# Substitutions in a minibinder modelled against an HTH cro/C1-type domain-containing protein

The target was an HTH cro/C1-type domain-containing protein from the Terrabacteria group.

Target sequence: MENKKDENYVYYLVAHNLKKQRKLKGLTQSKFAEACNYSDGFIMNIESKKYYQTFSLGTLWKFAEVLDIDIRLFFEPIEEDTNKKN

Starting binder sequence: SKEEKAILKSFKSPKEAEKFLKDLLEILSPLLDIAYNAMDEAYAENKAKKGKSKKEEKEDDAINAKLEDGYDTLEDLSSSAERMLKMLAQ

In silico complex, binder last:
Amino acid sequence: MENKKDENYVYYLVAHNLKKQRKLKGLTQSKFAEACNYSDGFIMNIESKKYYQTFSLGTLWKFAEVLDIDIRLFFEPIEEDTNKKN
Amino acid sequence: SKEEKAILKSFKSPKEAEKFLKDLLEILSPLLDIAYNAMDEAYAENKAKKGKSKKEEKEDDAINAKLEDGYDTLEDLSSSAERMLKMLAQ
Repeated sequence: MENKKDENYVYYLVAHNLKKQRKLKGLTQSKFAEACNYSDGFIMNIESKKYYQTFSLGTLWKFAEVLDIDIRLFFEPIEEDTNKKN
Repeated sequence: SKEEKAILKSFKSPKEAEKFLKDLLEILSPLLDIAYNAMDEAYAENKAKKGKSKKEEKEDDAINAKLEDGYDTLEDLSSSAERMLKMLAQ
């Protein structure tokens, strides 16, 4: 069926892009959580669609600061990745 | 808020903070539109269904609630950025 309407798009975008950027920096969830001063569970929930962890601008700011990236990357469209073809 | 003031202080200048916040709002605006339309479409689809079981009703309510949370999260992010822009303008 249609997947894009049935999922929370913002949580899906942030979960996907956070995981991508974290892995590009070679950080496990645990090491990333430590660097951000958040719990492992908080990071896991944000990267998972299952728990729908809410977050603030301050949270995203901290993530971007630790990863040394532009916060806008967390909102990069997923459709560009799927259009690349599996 | 105290968190918002701390973010503003972390920039090298108010001009850099202003640029960052304006750029962020430009990114968030179309995402708000997408979230709103997804929420509106889900409500319309849910309302059009007939003869739903109690299980189906709970599942549809959960989907709608999740979409509302996504919209609310984007709205909160946008509101925070707008508040910080107002702080810089003073």

All structures and binding outcomes described here were predicted by computation, and none was measured.

## 1. Asp23Arg and Ser80Phe

In the starting binder, the first template, Asp23 of helix 2 grazed target Arg72, and Ser80 of helix 3 lay against target Leu57. Combining Asp23Arg with Ser80Phe gave a variant far inferior by the score. No reliable pose emerged. Repulsion between the arginines or crowding by the phenyl ring could have been responsible.

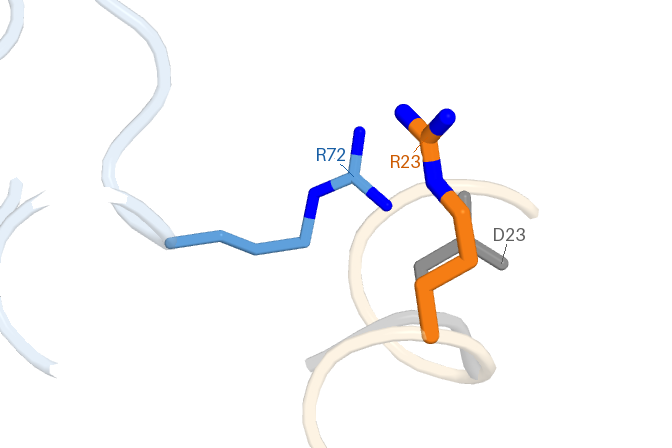
Asp23Arg is laid onto the earlier pose beside target Arg72, with the old side chain gray, the new one orange and target residues blue. These views use one predicted model apiece and draw its polar contacts as dashes; the text follows the consensus of the predictions, so the two can differ.

## 2. Phe11Pro and Leu74Phe

Phe11Pro replaced a binder loop residue resting on target Trp61, and Leu74Phe a helix 3 residue touching target Val10. The score was essentially unchanged, and the template was kept. Pro11 made no lasting contact, whereas Phe74 reached target Val10, Val14 and Phe75. Added packing at one site may have offset the loss at the other.

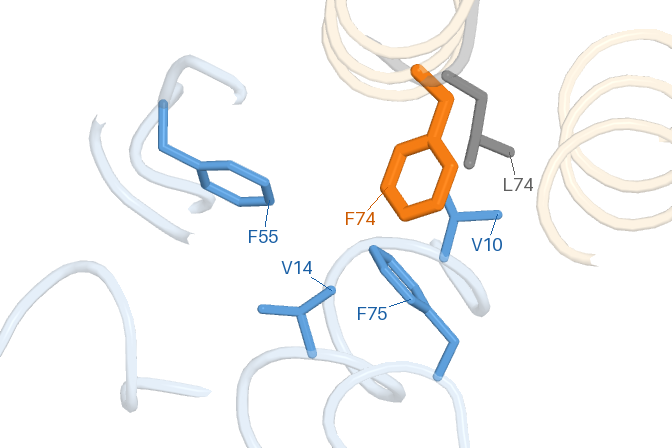
Leu74Phe is shown with target Val10, Val14, Phe55 and Phe75.

## 3. Glu3Lys and Phe11Tyr

Glu3Lys reversed a charge in binder helix 1 that lay against target Gly58, while Phe11Tyr added a hydroxyl to the ring on target Trp61. By the score, this variant was far inferior to the template. It could not be placed confidently on the target, and this pairing alone could not show which substitution was at fault.

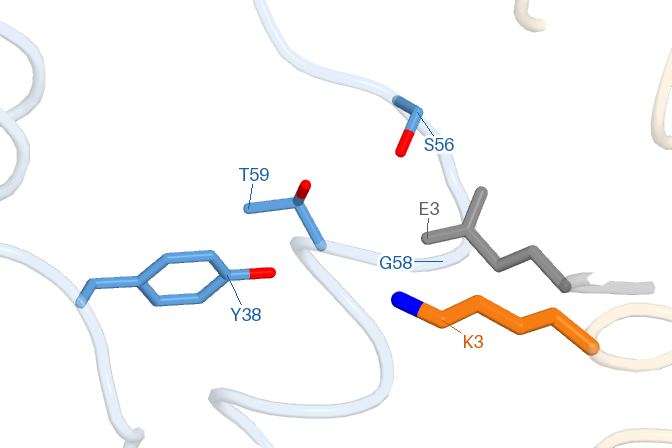
Glu3Lys is shown with target Tyr38, Ser56, Gly58 and Thr59.

## 4. Leu31Met

Leu31Met altered a helix 2 side chain that packed against target Tyr9, Leu13 and Phe75. The variant proved inferior by the score. Methionine kept Tyr9 and reached Val10 on the target but left Leu13 and Phe75, suggesting that branched leucine fitted this hydrophobic patch more closely than a flexible, unbranched chain.

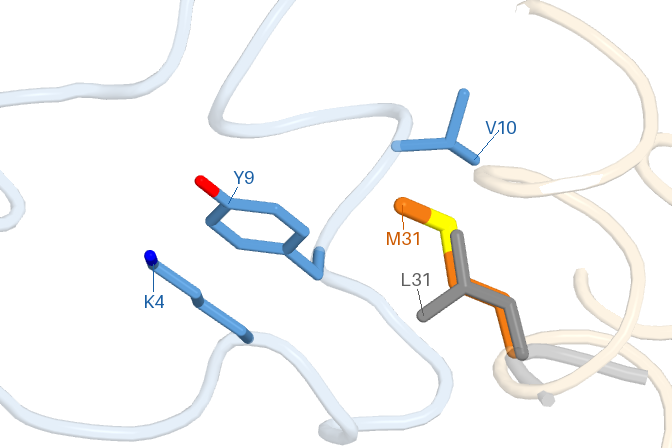
Leu31Met is shown near target Lys4, Tyr9 and Val10, with the old binder laid onto the new pose.

## 5. Asp23Ser

Asp23Ser, in helix 2, replaced the carboxylate that only brushed target Arg72. This variant was superior by the score and became the template. Ser23 formed a hydrogen bond to that arginine. Although aspartate offered the complementary charge, the small hydroxyl was apparently better placed to interact.

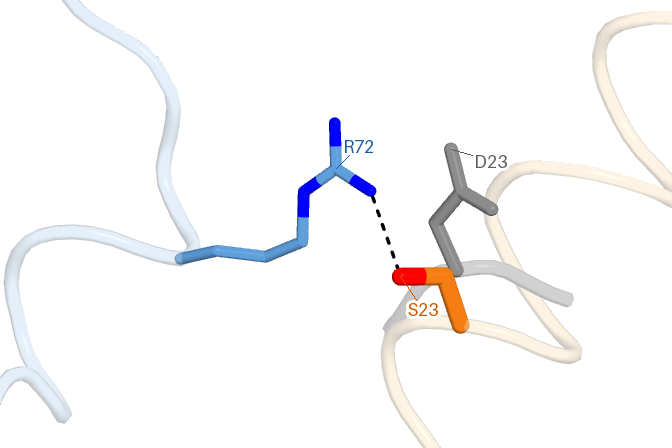
Asp23Ser is shown with target Arg72.

## 6. Leu31Phe

Leu31Phe introduced an aromatic ring where the binder's leucine met target Tyr9, Leu13 and Phe75. The score ranked it inferior to the template. The ring touched target Tyr9, Val10 and Leu13 but not Phe75; binder Leu24 also lost target Leu57, and binder Ile34 lost target Tyr9. As with methionine, hydrophobicity seemed insufficient without leucine's shape.

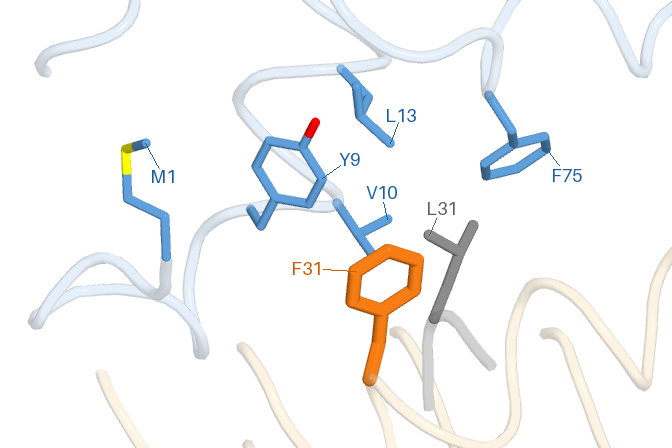
Leu31Phe is shown with target Met1, Tyr9, Val10, Leu13 and Phe75.

## 7. Leu67Asp

Leu67 of binder helix 3, which lay against target Glu7 and Asn8, underwent the substitution Leu67Asp. The variant was level with the template by the score and was not retained. Asp67 had no stable partner and binder Lys66 left target Tyr52, but binder Ile34, Ala38 and Met39 picked up target Lys5, Asp6 and Glu7, respectively. Contacts with the target's N-terminal segment thus appeared interchangeable.

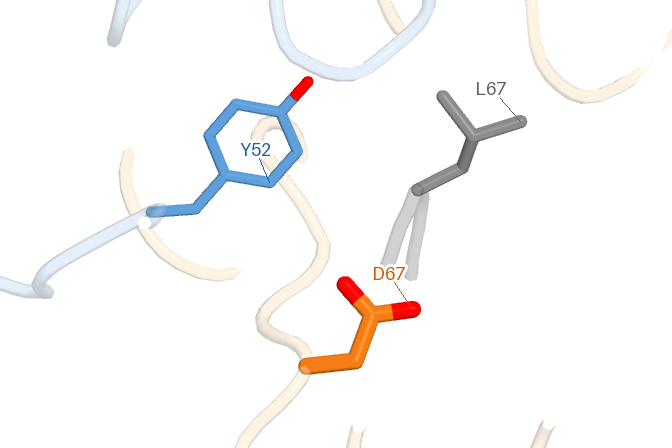
Leu67Asp is shown near target Tyr52, with the old binder laid onto the new pose.

## 8. Thr73Ser

Thr73Ser removed a methyl group from a helix 3 residue that hydrogen-bonded to target Tyr11 and packed against both it and target Phe55. The result was inferior by the score, despite some new packing elsewhere. Serine kept Phe55 but lost Tyr11 entirely. The methyl group probably provided packing while also orienting the hydroxyl.

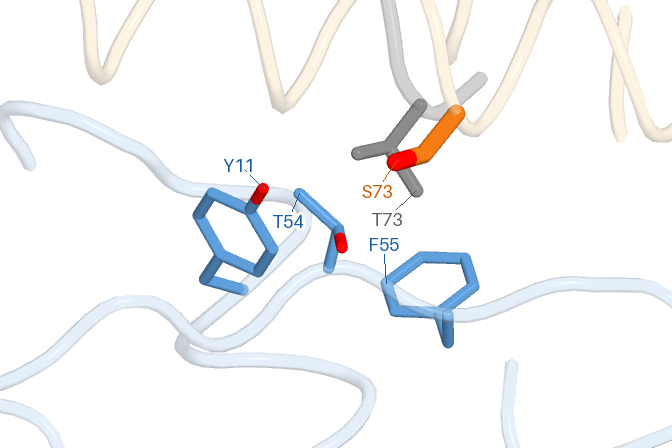
Thr73Ser is shown with target Tyr11, Thr54 and Phe55.

## 9. Glu3Lys

Glu3Lys was now made alone, at the helix 1 position touching target Gly58. It left the score about where it had been, and the template stood. Lys3 had no persistent contact, so the glutamate seemed dispensable. This pointed to Phe11Tyr, or the combination, as the problem in variant 3, although that template had differed at position 23.

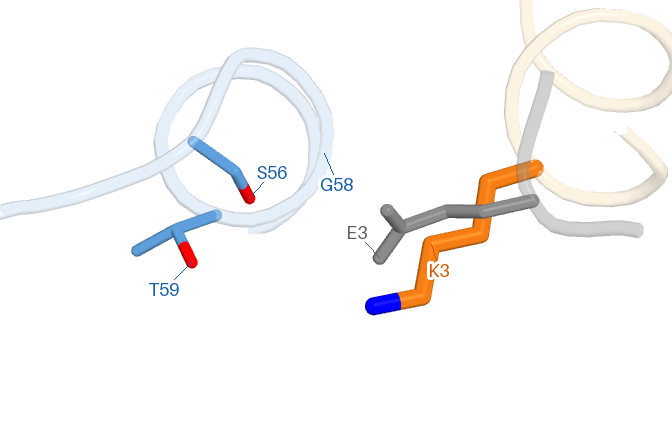
Glu3Lys is shown with target Ser56, Gly58 and Thr59.

## 10. Glu3Leu and Asp69Trp

Glu3Leu changed the binder residue beside target Gly58. Asp69Trp changed a helix 3 residue that packed against target Tyr11 and shared a backbone hydrogen bond with it. Together they were inferior by the score. Leu3 still touched Gly58, but Trp69 lay on target Thr54 instead of Tyr11, and binder Thr73 also stopped packing on that tyrosine. Disruption around Tyr11 was a plausible cause, though neither substitution was isolated.

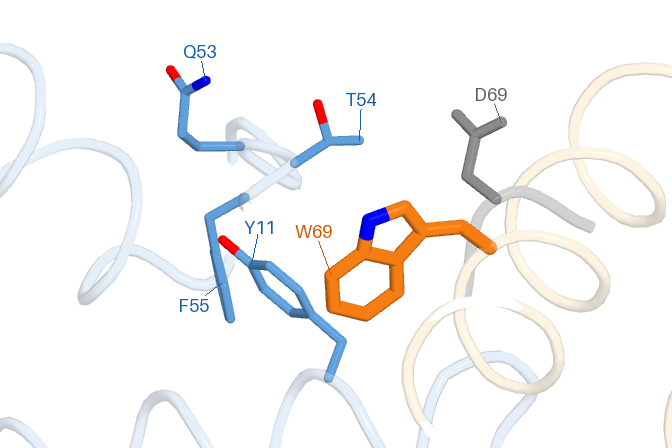
Asp69Trp is shown with target Tyr11, Gln53, Thr54 and Phe55.

## 11. Met84Lys

Met84Lys placed a charge late in helix 3, where methionine had made only marginal contact with target Leu57. The variant was far inferior by the score and yielded no dependable pose. So faint a contact did not explain the loss; methionine may have supported the binder's own core or a nonpolar environment around target Leu57.

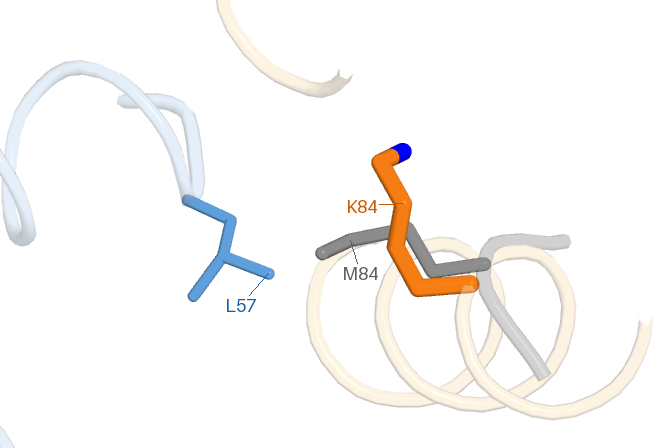
Met84Lys is shown with target Leu57.

## 12. Ala81Gln

Ala81, a turn earlier in binder helix 3, also just grazed target Leu57. The substitution Ala81Gln produced a variant that the score placed far inferior to the template. Its binding mode was unresolved. A longer, polar side chain may have found no room between the binder's helices and the target leucine.

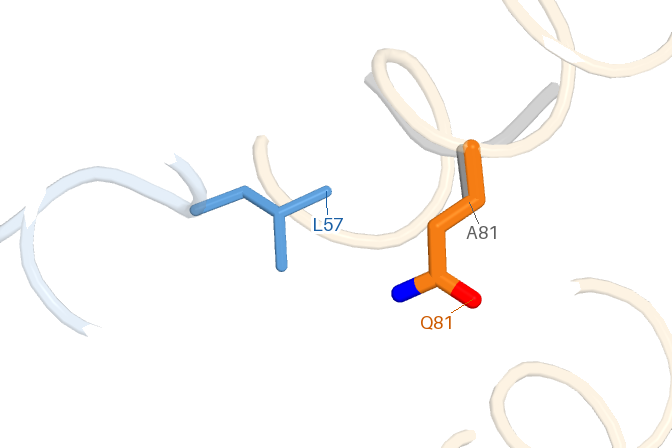
Ala81Gln is shown with target Leu57.

## 13. Ile34Ala and Leu67Glu

Ile34Ala shortened a helix 2 side chain resting on target Lys4 and Tyr9, and Leu67Glu replaced the helix 3 leucine beside target Glu7 and Asn8. The score did not distinguish the variant from the template, which was kept. Ala34 scarcely reached Lys4, and Glu67 held no contact. Either the original packing mattered little or opposing effects cancelled.

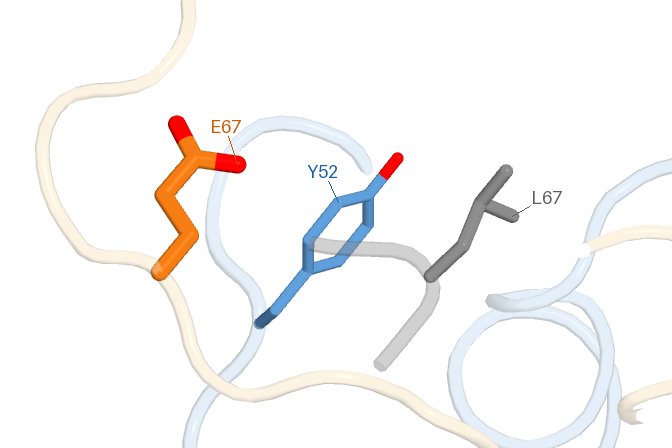
Leu67Glu is shown near target Tyr52, with the old binder laid onto the new pose.

## 14. Ile34Ala

Ile34Ala alone trimmed the side chain that touched target Lys4 and Tyr9. Superior by the score, this variant became the template. Ala34 had no stable contact, and binder Leu31 and Leu67 lost target Tyr9 and Glu7, respectively. However, binder Lys66 gained a backbone hydrogen bond to target Tyr9, and binder Thr73 reached target Val10. Removing bulk may have let this target loop settle against helix 3, a benefit that Leu67Glu had apparently masked.

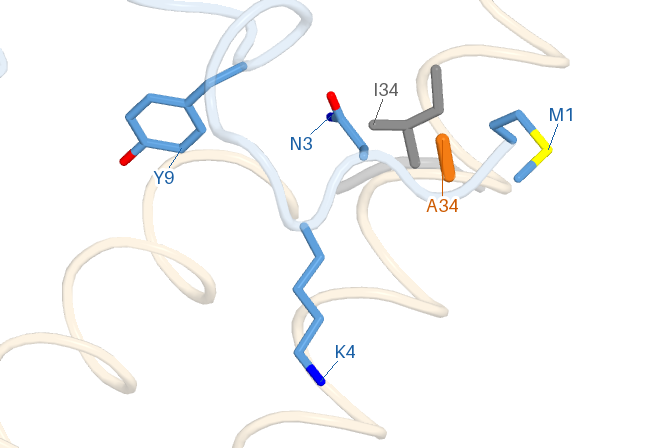
Ile34Ala is shown with target Met1, Asn3, Lys4 and Tyr9.

## 15. Ile7Tyr and Leu77Ile

Ile7Tyr enlarged a helix 1 residue lying on target Trp61. Leu77Ile moved the branch point of a helix 3 side chain nestled among target Ser56, Leu57, Leu60 and Phe75. The pair was far inferior by the score. Tyr7 still met Trp61, but Ile77 kept only Leu57, and binder Leu24 and Ile27 lost target Leu57 and Phe75, respectively. Poor filling of this pocket by isoleucine was a likely contributor, although tyrosine's bulk could not be excluded.

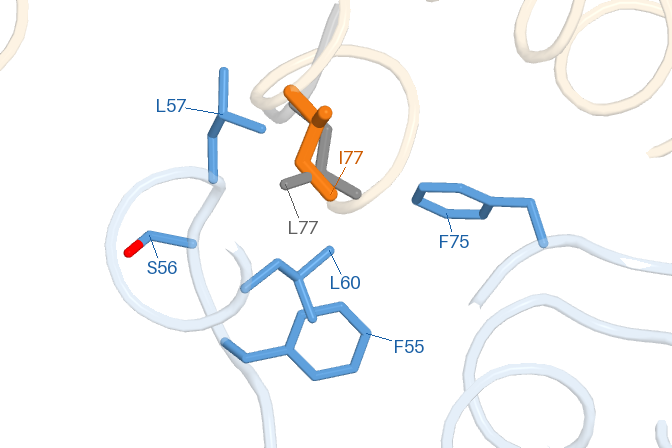
Leu77Ile is shown with target Phe55, Ser56, Leu57, Leu60 and Phe75.

## 16. Phe20Leu and Leu31Asn

Phe20Leu and Leu31Asn both fell in helix 2, where Phe20 covered target Trp61, Ile71 and Arg72, and Leu31 touched target Leu13 and Phe75. Judged by the score, the variant was far inferior. Leu20 kept the same partners, but Asn31 met only target Tyr9. The pose shifted, and the backbone hydrogen bonds to target Tyr9 and Tyr11 disappeared. A polar amide probably suited the hydrophobic patch poorly, though the smaller residue 20 may have contributed.

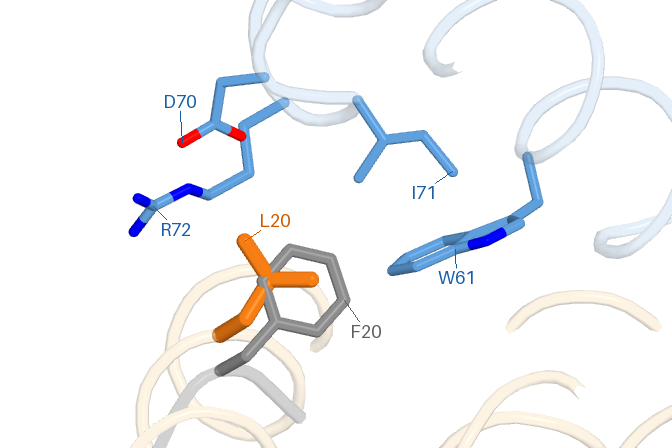
Phe20Leu is shown with target Trp61, Asp70, Ile71 and Arg72.

## 17. Glu41Asp

Glu41Asp shortened an acidic helix 2 side chain that sat near the like charge of target Glu2. The outcome was comparable by the score, so the template remained. Asp41 had no steady contact, and binder Asp69 lost its packing and backbone hydrogen bond with target Tyr11. Any relief of repulsion may have been small or offset by that loss.

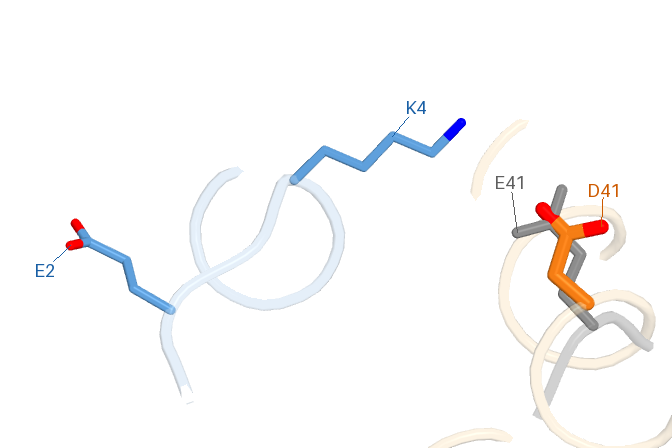
Glu41Asp is shown with target Glu2 and Lys4.

## 18. Glu3Pro and Asp40Ala

Glu3Pro replaced the helix 1 residue against target Gly58, and Asp40Ala a helix 2 residue with no regular target partner. The variant was superior by the score and was adopted. Neither new residue held a contact, so the interface did not explain the gain. Proline is tolerated in a helix's first turn, alanine favors helices, and both removed negative charge, but their contributions were not separated.

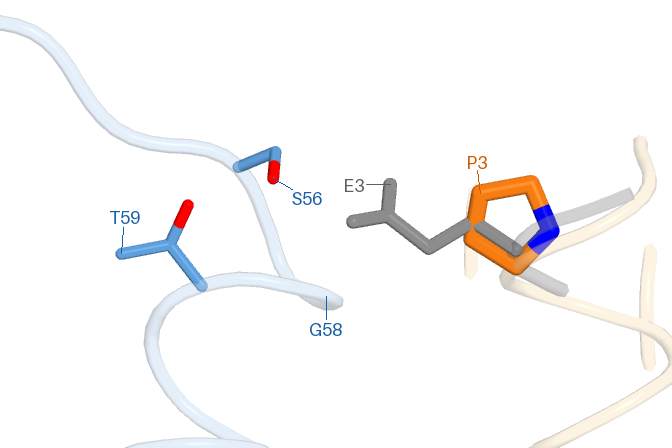
Glu3Pro is shown with target Ser56, Gly58 and Thr59.

## The final design and what the predictions favored

Variant 18 was the best overall, carrying Glu3Pro, Asp23Ser, Ile34Ala and Asp40Ala. It was far superior to the starting binder by the score, and its interface was predicted with confidence.

Final binder sequence: SKPEKAILKSFKSPKEAEKFLKSLLEILSPLLDAAYNAMAEAYAENKAKKGKSKKEEKEDDAINAKLEDGYDTLEDLSSSAERMLKMLAQ

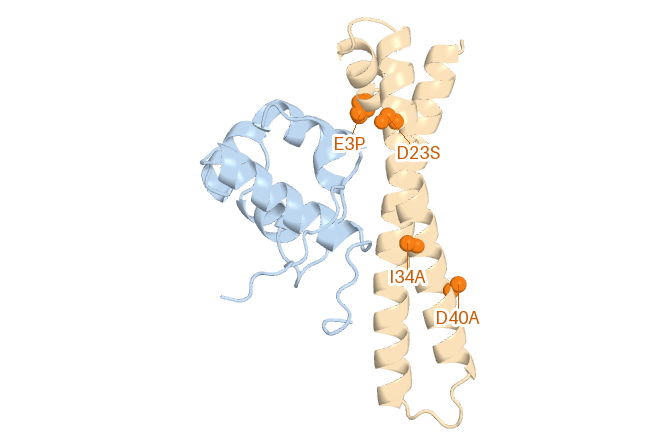
The final complex is shown with the target pale blue, the binder pale orange and the side chains that differ from the start as orange spheres.

The predictions favored closely fitted nonpolar side chains over target Leu13, Leu57, Leu60, Trp61 and Phe75. Binder Ile7, Phe11 and Phe20 covered Trp61, while binder Leu24, Ile27, Leu28, Leu31 and Leu77 surrounded Phe75. Leucine was preferred to methionine or phenylalanine at position 31 and, less certainly, to isoleucine at position 77.

Around this patch, the models favored small polar groups: binder Ser23 hydrogen-bonding to target Arg72, and binder Thr73 both bonding to and packing on target Tyr11. Alanine was preferred to isoleucine at position 34, and binder Lys66 and Asp69 made backbone hydrogen bonds with target Tyr9 and Tyr11. Binder positions 3, 41 and 67 were comparatively tolerant.

The predictions argued most clearly against glutamine at binder position 81 and lysine at position 84, both near target Leu57, and against reshaping Leu31 or trimming Thr73. Paired substitutions also suggested avoiding arginine at position 23, tyrosine at 11, asparagine at 31 and bulky rings at 7, 69 and 80.